Scientist: The target is an immunity 53 family protein from an unclassified Bradyrhizobium.
Target sequence: MPRLDPLIELQAWYAAQGNGCWEHQYGVKIDTIDNPGWSLKIDLYETDLSGRLFEDVDAGDQDGRDWYICRVRDYKFESFCGPALLSDVISVFLDWAEFRASA
Starting binder: QERERYAEEFLSELEAALREGKSREIYRLIFKYQDDEEHGFSDSEMDELLQRLGFKSIDDLYAYLAR

Backbone model:
């Protein structure tokens, strides 16, 4: 089966967390970094993922633009990546979360 | 003693990465030295170490790297 766009699945995950309270304090932040690249930060507090073990990811070319790192710490999924790899870090999150878009 | 040496190694490596403009390495060092199972820095410890290099906190460093 073709996989949905990681962004679409992230949107679905975010929508599923909203309960009238969580989304007032927590959420998903995507920003650029000047090297160039992206940061992706996702709040996990009071979600199914609180306390789920994550093995740090450090991948990519030491001297290139194709890199990403990811961790979970203090109830946050935190990642940084090169300019072309935003969807890859989103996929790392969704795979770890074992999240399925609603059928 | 070992913790002081660990902190000195971190600051030395981080300072080198800052001089060379290697943002990837800066993020890697933060993860490496915070997430070490035996010696990992707490958030307050990391902030204190970064203050020795002139950043108010990890968020201040991240803002610097996002420019």
Every structure and every binding effect discussed here is inferred by computation; none has been observed in an experiment.

The first trial makes four replacements together: valine in place of Tyr27, tyrosine in place of Phe31 and glutamate in place of Asp35, all on the binder's second helix, plus tryptophan in place of Asp43 on its third. How does the set fare?

Colleague: It is predicted to be very harmful, so the starting binder remains the best design so far. In that binder, Tyr27 rests on target residues Ile33, Ile69 and Phe80. Phe31 covers Ile69, Cys70, Arg71, Glu78 and Phe80. Asp35 forms salt bridges with Arg71 and Arg73 but sits near the like-charged Asp56, and Asp43 pairs with Arg73 while lying close to Asp74. With the replacements, the model finds no binding pose it can trust, so there are no new contacts to read. Losing the broad ring of Tyr27 may matter, but the four changes can't be separated.

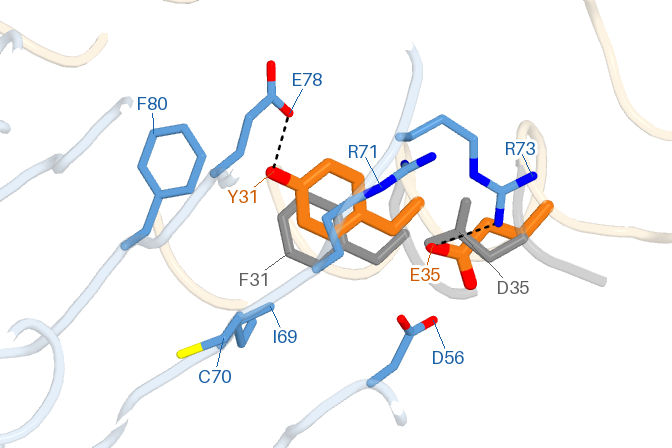
Close-up of tyrosine in place of Phe31 and glutamate in place of Asp35, with the old side chains gray, the new ones orange and target residues blue, among them Arg71, Arg73 and Phe80. These views use one predicted model apiece and draw its polar contacts as dashes; some don't hold up in repeat predictions, and the text doesn't count them.

Scientist: The second trial puts isoleucine in place of Arg28 and leucine in place of Phe31, both on helix 2. What is the result?

Colleague: Very harmful again, by prediction, and neither replacement is kept. Arg28 starts out lying against the target's Asp58, an attractive pairing of opposite charges that isoleucine can't offer. Leucine is still greasy at position 31, but it lacks the flat aromatic ring that covers the target's Ile69 and Phe80. Either loss could contribute. The modelled pose is again unreliable, so the blame can't be divided.

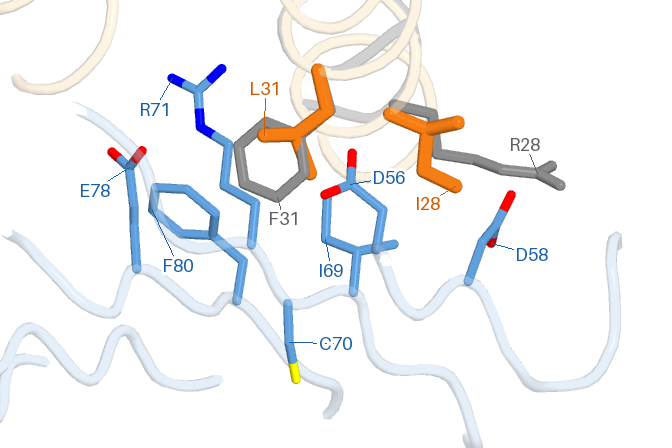
Close-up of leucine in place of Phe31 and isoleucine in place of Arg28, the variant laid onto the earlier design's pose, with Asp58, Ile69 and Phe80 among the target residues drawn.

Scientist: In the third trial, lysine stands in place of Arg24, isoleucine in place of Phe31 and phenylalanine in place of Gln34, all on helix 2, with lysine also in place of Tyr62 on helix 4. Does the design hold up?

Colleague: No, this set too is predicted to be very harmful, and the starting binder stays in front. The side chain of Arg24 hydrogen-bonds to the target's backbone at Gly60, Asp61 and Gln62 and lies against Trp67. Gln34 hydrogen-bonds to Arg71 and Arg73, while Tyr62 bonds to Glu78 and rests on Phe80. No dependable pose emerges for the variant. One likely cost is that phenylalanine at 34 has no polar side-chain group to offer Arg71, though four changes at once leave the cause open.

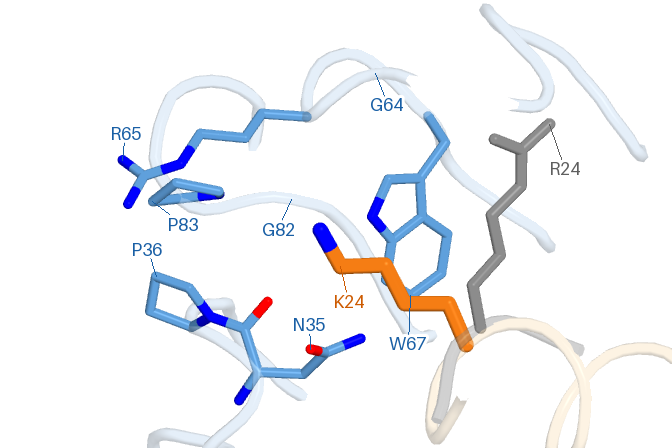
Close-up of lysine in place of Arg24, the variant laid onto the earlier design's pose, with Asn35, Arg65 and Trp67 among the target residues drawn.

Scientist: The fourth trial is a single replacement near the end of helix 4: threonine in place of Leu65. What happens?

Colleague: It is predicted to be helpful, and threonine at 65 is carried forward. The local contact is the same before and after: a hydrogen bond between the backbone of residue 65 and the backbone of the target's Asp34. Elsewhere, Ser23 gains a backbone hydrogen bond to Asn35 and Tyr62 reaches Lys41, while Arg28 moves off Asp58. These contacts don't clearly explain the gain. Threonine's more polar side chain may simply suit this edge better than leucine's.

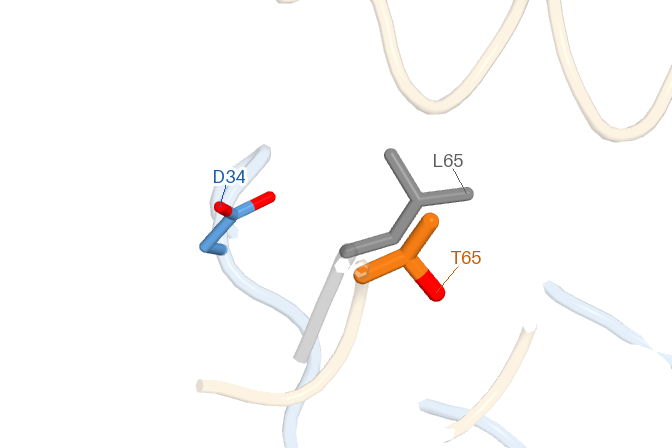
Close-up of threonine in place of Leu65, beside the target's Asp34.

Scientist: The fifth trial places serine where Ile30 was, on helix 2. Is that tolerated?

Colleague: The prediction is harmful, so Ile30 stays. Residue 30 only grazes the target's Arg71, with either side chain. The differences appear elsewhere: Ser23 loses its bond to Asn35, Tyr27 its contact with Ile69, and Tyr62 its contact with Lys41. Since isoleucine is large and greasy and serine small and polar, Ile30 may matter more for supporting the binder itself than for touching the target.

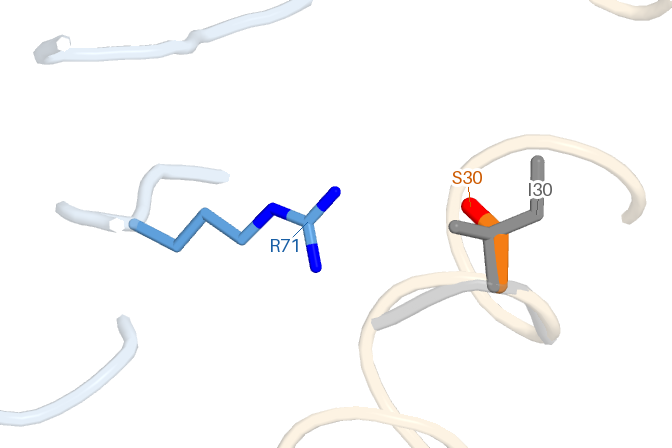
Close-up of serine in place of Ile30, near the target's Arg71.

Scientist: The sixth trial pairs tyrosine in place of Arg24, on helix 2, with proline in place of Glu37, in the loop that follows. How does the pair compare with the best design so far?

Colleague: The pair is predicted to be helpful, and both replacements are kept. In the best design so far, Arg24 has a salt bridge with Asp58, side-chain hydrogen bonds to the backbone of Asp61 and Gln62, and contact with Trp67. Tyr24 hydrogen-bonds to Asp58 and Gln62 and lies against both of them and Trp67. An aromatic ring with a hydroxyl plausibly suits this mix of polar and aromatic neighbors. Residue 37 has no lasting target contact either way, so its share of the gain is unknown.

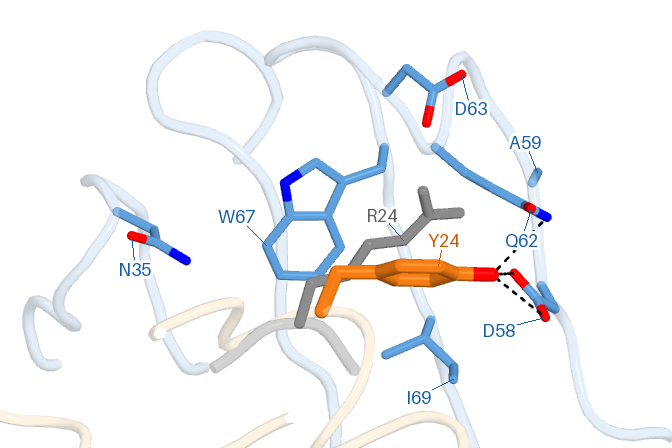
Close-up of tyrosine in place of Arg24, with Asp58, Gln62 and Trp67 among the target residues drawn.

Scientist: The seventh trial changes helix 4 alone, with glutamine in place of Ile58. What does the model say?

Colleague: Harmful, by prediction, and Ile58 is retained. Both side chains make only a glancing contact with the target's Arg71, so the interface doesn't account for the loss. Exchanging a greasy side chain for a polar one may instead weaken the binder's own packing.

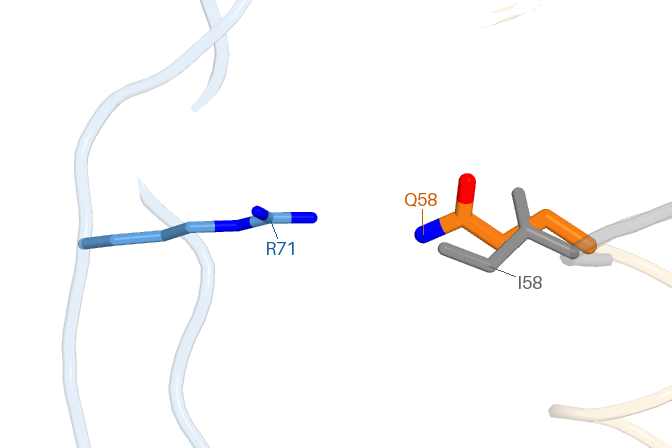
Close-up of glutamine in place of Ile58, near the target's Arg71.

Scientist: The eighth trial has leucine in place of Ser23 and phenylalanine in place of Tyr24, neighbors at the start of helix 2. Where does that lead?

Colleague: To a design predicted to be far worse; the pair is very harmful, and neither change is kept. Leu23 touches Asp34 and Asn35, where Ser23 touched only Asn35. Phe24 still covers Gln62 and Trp67 and adds Ile69, but it lacks Tyr24's hydroxyl and loses the hydrogen bonds to Asp58 and Gln62. Arg28 gains a salt bridge with Asp58, yet Tyr62 loses its bond to Glu78. The missing hydroxyl is a reasonable suspect, though Leu23 may share the blame.

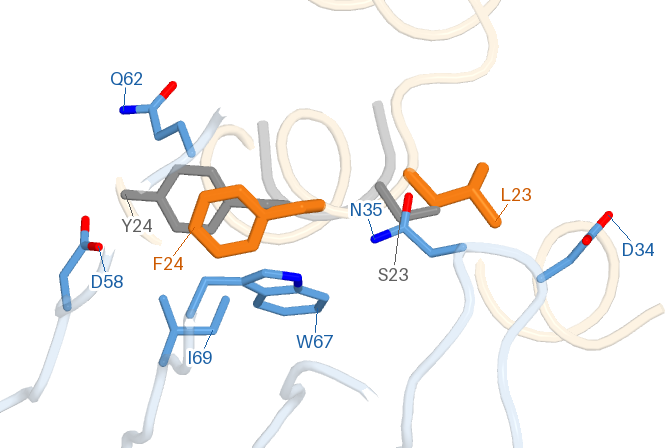
Close-up of phenylalanine in place of Tyr24 and leucine in place of Ser23, with Asp34, Asp58 and Trp67 among the target residues drawn.

Scientist: In the ninth trial, lysine takes the place of Arg67, the binder's last residue. Does the swap register?

Colleague: It is predicted to be harmless, with no real change either way, and the best design so far keeps Arg67. Arginine has no lasting contact here, and lysine only skims the target's Asp34. Both carry a positive charge, which fits the flat result.

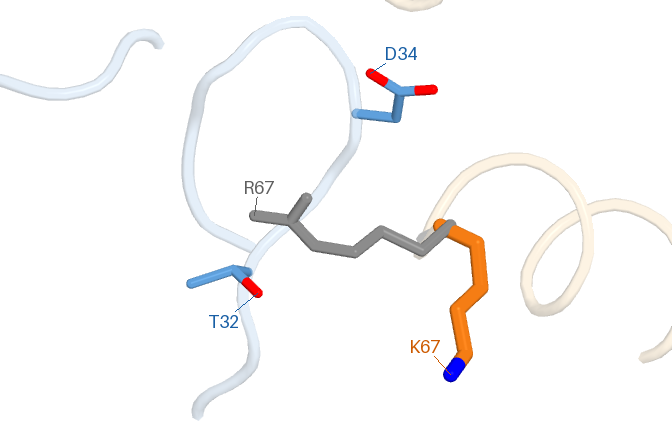
Close-up of lysine in place of Arg67, with the target's Thr32 and Asp34.

Scientist: The tenth trial combines four replacements: serine in place of Gln1 at the start of the chain, asparagine in place of Ser23 on helix 2, leucine in place of Phe41 in a loop, and asparagine in place of Asp43 on helix 3. What is their joint effect?

Colleague: Together they are predicted to be helpful, and all four are carried forward. Asn23 uses its side chain to hydrogen-bond to the backbone of Asp34, where Ser23 merely rested against Asn35. Position 41 keeps its backbone hydrogen bond to Arg73, and residue 1 touches nothing lasting. Asp43 had a salt bridge with Arg73 but sat near the negative Asp74; Asn43 hydrogen-bonds to both. Removing that like-charge clash may help, but no single replacement can claim the gain.

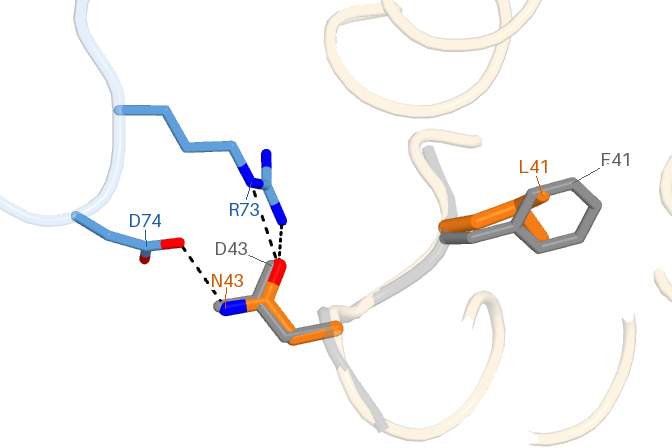
Close-up of asparagine in place of Asp43 and leucine in place of Phe41, with the target's Arg73 and Asp74.

Scientist: The eleventh trial swaps lysine for Arg3 on helix 1. Any effect?

Colleague: Yes, it is predicted to be harmful, so Arg3 remains. Neither side chain has a lasting contact with the target, and the positive charge is unchanged. The contacts offer no explanation.

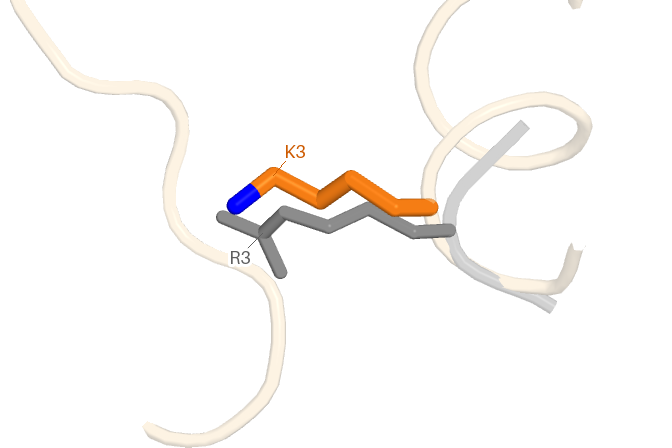
Close-up of lysine in place of Arg3, with no target residue close enough to be drawn.

Scientist: The twelfth trial puts asparagine in place of Lys22, in a loop, and glycine in place of Asn23, at the start of helix 2. How does that pair do?

Colleague: The pair comes out as harmless: the prediction is about level with the best design so far, which is left as it was. Residue 22 grazes Asn35 before and after. Gly23 has no side chain to bond to the backbone of Asp34, and it too only brushes Asn35. That hydrogen bond may therefore add little, unless the change at 22 offsets its loss.

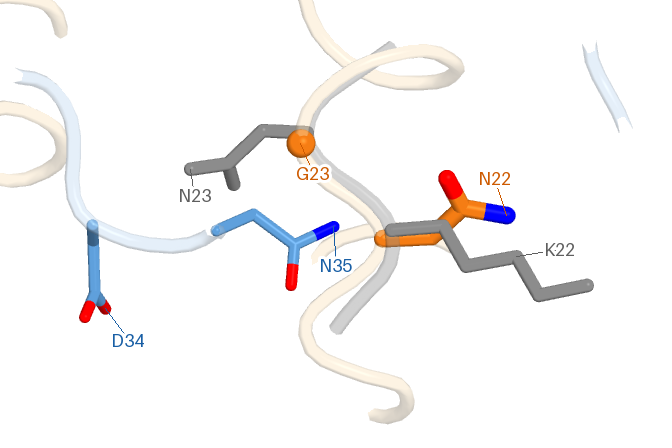
Close-up of glycine in place of Asn23 and asparagine in place of Lys22, with the target's Asp34 and Asn35.

Scientist: The thirteenth trial joins methionine in place of Gln34, on helix 2, with glutamate in place of Asn43, on helix 3. Better or worse?

Colleague: Worse; the pair is predicted to be harmful and isn't adopted. Met34 keeps the backbone hydrogen bond to Arg73 but loses the side-chain bond to Arg71. Glu43 gives up Asn43's hydrogen bonds to Arg73 and Asp74 and brings a negative charge close to Asp74. That repulsion is a plausible cost, as is the lost bond at 34, and the trial doesn't separate them.

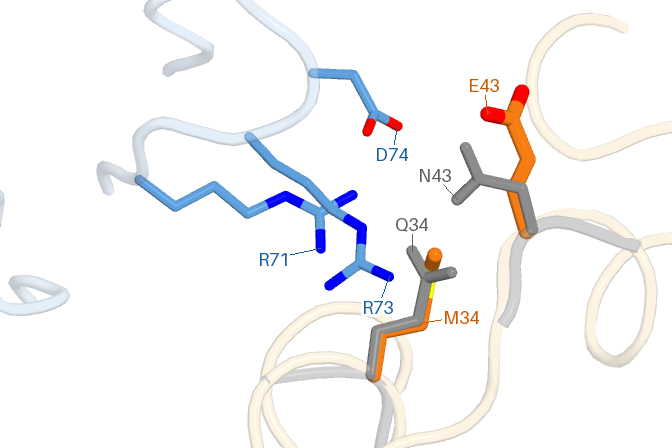
Close-up of methionine in place of Gln34 and glutamate in place of Asn43, with the target's Arg71, Arg73 and Asp74.

Scientist: The fourteenth trial also has glutamate in place of Asn43, this time with histidine in place of Phe31 on helix 2. What follows?

Colleague: A large loss: the combination is predicted to be very harmful, and Phe31 and Asn43 both stay. Phe31 still covers Ile69, Cys70, Arg71, Glu78 and Phe80 in the best design so far. The variant has no pose the model trusts. Histidine is aromatic but more polar, which may suit the greasy part of this patch less well, though Glu43 could add to the damage.

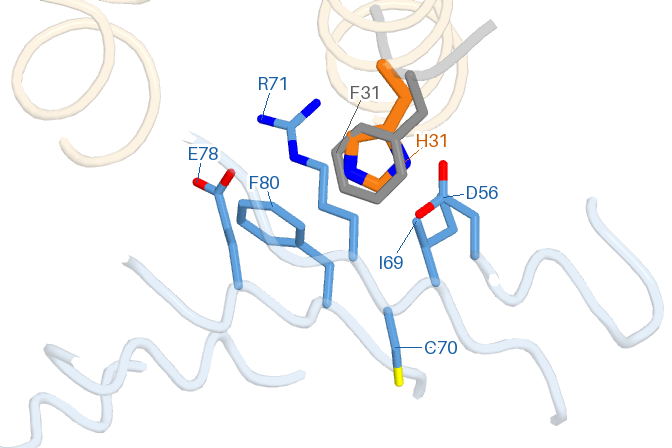
Close-up of histidine in place of Phe31, with Ile69, Arg71 and Phe80 among the target residues drawn.

Scientist: The fifteenth trial places methionine in place of Leu14, on helix 1, and glutamate in place of Arg67, at the chain's end. What is predicted?

Colleague: The two together are predicted to be helpful, and both are carried forward. Residue 14 has no lasting target contact in either form, and residue 67 only skims Asp34 before and after. The interface therefore doesn't explain the improvement, and the trial can't say which replacement brings it.

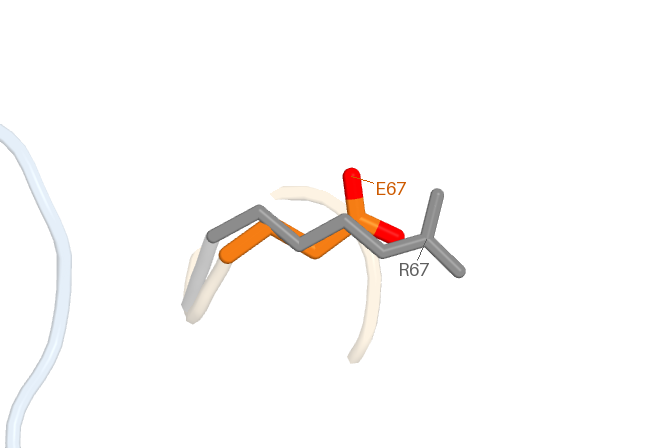
Close-up of glutamate in place of Arg67, with no target residue close enough to be drawn.

Scientist: The sixteenth trial sets asparagine in place of Arg28 and methionine in place of Asp35, both on helix 2. How does it turn out?

Colleague: Very harmful, according to the prediction, and neither is kept. Asp35 forms salt bridges with Arg71 and Arg73; Met35 still touches both, and Asp56 as well, but has no charge to pair with the arginines. Asn28 makes only slight contact with Asp58 and Ile69, where Arg28 rested firmly on Ile69. The lost salt bridges are the likelier cause, though the change at 28 may contribute.

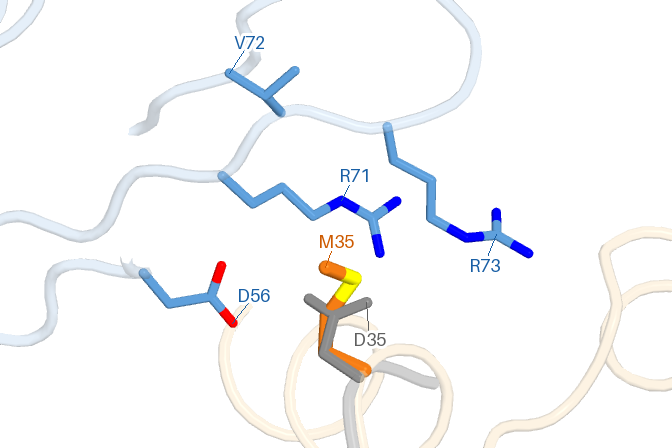
Close-up of methionine in place of Asp35, with the target's Asp56, Arg71, Val72 and Arg73.

Scientist: The seventeenth trial alters the binder's tail, with serine in place of Thr65 and aspartate in place of Glu67. Do such small changes matter?

Colleague: By prediction they are very harmful, so Thr65 and Glu67 stay. Ser65 touches Asp34 but no longer shares the backbone-to-backbone hydrogen bond that Thr65 has with it. Asp67 loses its slight contact with Asp34. Farther away, Asp35 moves off Asp56 and Asn43 loses its bond to Asp74. The lost backbone bond may be part of the reason, but the contacts hardly account for so large a drop.

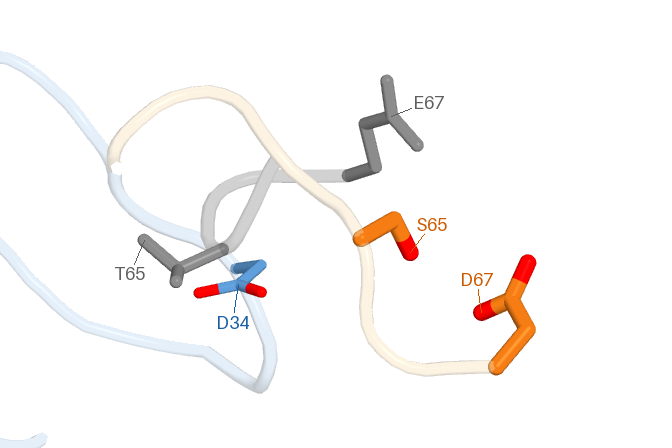
Close-up of serine in place of Thr65 and aspartate in place of Glu67, the old binder laid onto the new pose, with the target's Asp34.

Scientist: The eighteenth trial is a lone replacement on helix 2, aspartate in place of Phe31. What does it show?

Colleague: It is predicted to be very harmful, and here no other change shares the blame. Phe31's contacts with Ile69, Cys70, Arg71, Glu78 and Phe80 give way to a variant without a trustworthy pose. A small, charged side chain probably can't replace the greasy ring against Ile69 and Phe80.

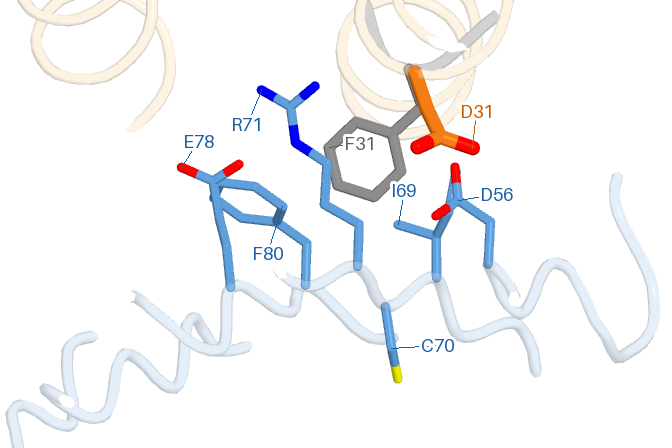
Close-up of aspartate in place of Phe31, the variant laid onto the earlier design's pose, with Ile69, Glu78 and Phe80 among the target residues drawn.

Scientist: The nineteenth trial puts glycine in place of Leu41, in a loop, and leucine in place of Ala66, near the end of helix 4. Does either end of the interface benefit?

Colleague: The pair is predicted to be very harmful, and neither replacement is adopted. Yet Gly41 makes a backbone hydrogen bond to Arg73, which Leu41 only grazes, and Leu66 rests more fully on Ile33 than Ala66 does. The listed contacts improve while the prediction falls, so they don't explain the result.

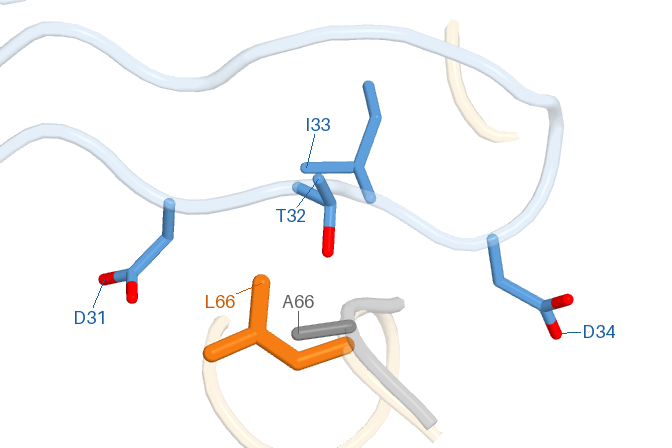
Close-up of leucine in place of Ala66, with the target's Asp31, Thr32, Ile33 and Asp34.

Scientist: Which design stands at the end?

Colleague: The one from the fifteenth trial, predicted to be far better than the starting binder.
Final sequence: SERERYAEEFLSEMEAALREGKNYEIYRLIFKYQDDPEHGLSNSEMDELLQRLGFKSIDDLYAYTAE

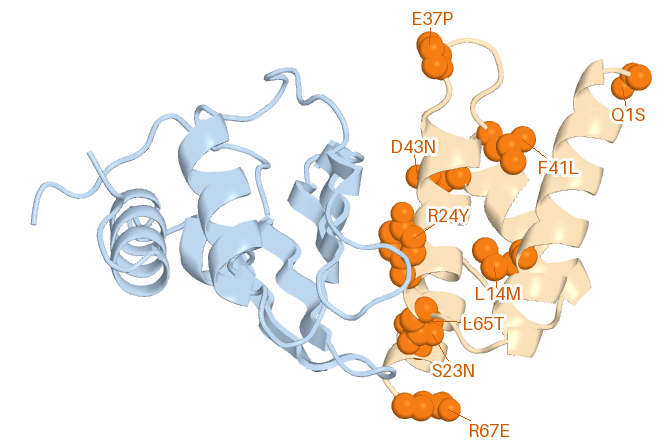
The whole final complex, with the target pale blue, the binder pale orange, and the side chains that differ from the start shown as orange spheres.

Scientist: What does this target want from a binder?

Colleague: The predictions favor a greasy aromatic center with polar and charged partners around it. Phe31 is the clearest case: aspartate alone is very harmful there, and tyrosine, leucine, isoleucine and histidine all sit in failed combinations. Tyr27 and Tyr62 add aromatic contacts around Phe80, though each was changed only within a larger set.

Scientist: And around that center?

Colleague: Asp35 is best kept negative, facing Arg71 and Arg73, and Gln34 polar; the evidence for both comes from combined changes. At 43, asparagine looks preferable to glutamate, which risks repulsion from Asp74. At 24, tyrosine seems to suit Asp58, Gln62 and Trp67, and removing its hydroxyl is a risk. Position 23 tolerates asparagine or glycine, but leucine appears in a failed pair. Threonine at 65 is favored over leucine by a direct comparison.

Scientist: What should be avoided?

Colleague: Greasy or like-charged replacements where the target offers charged partners, and polar ones where Phe31 sits. Residues with little target contact also deserve care: Ile30, Ile58 and Arg3 each look worse when changed alone.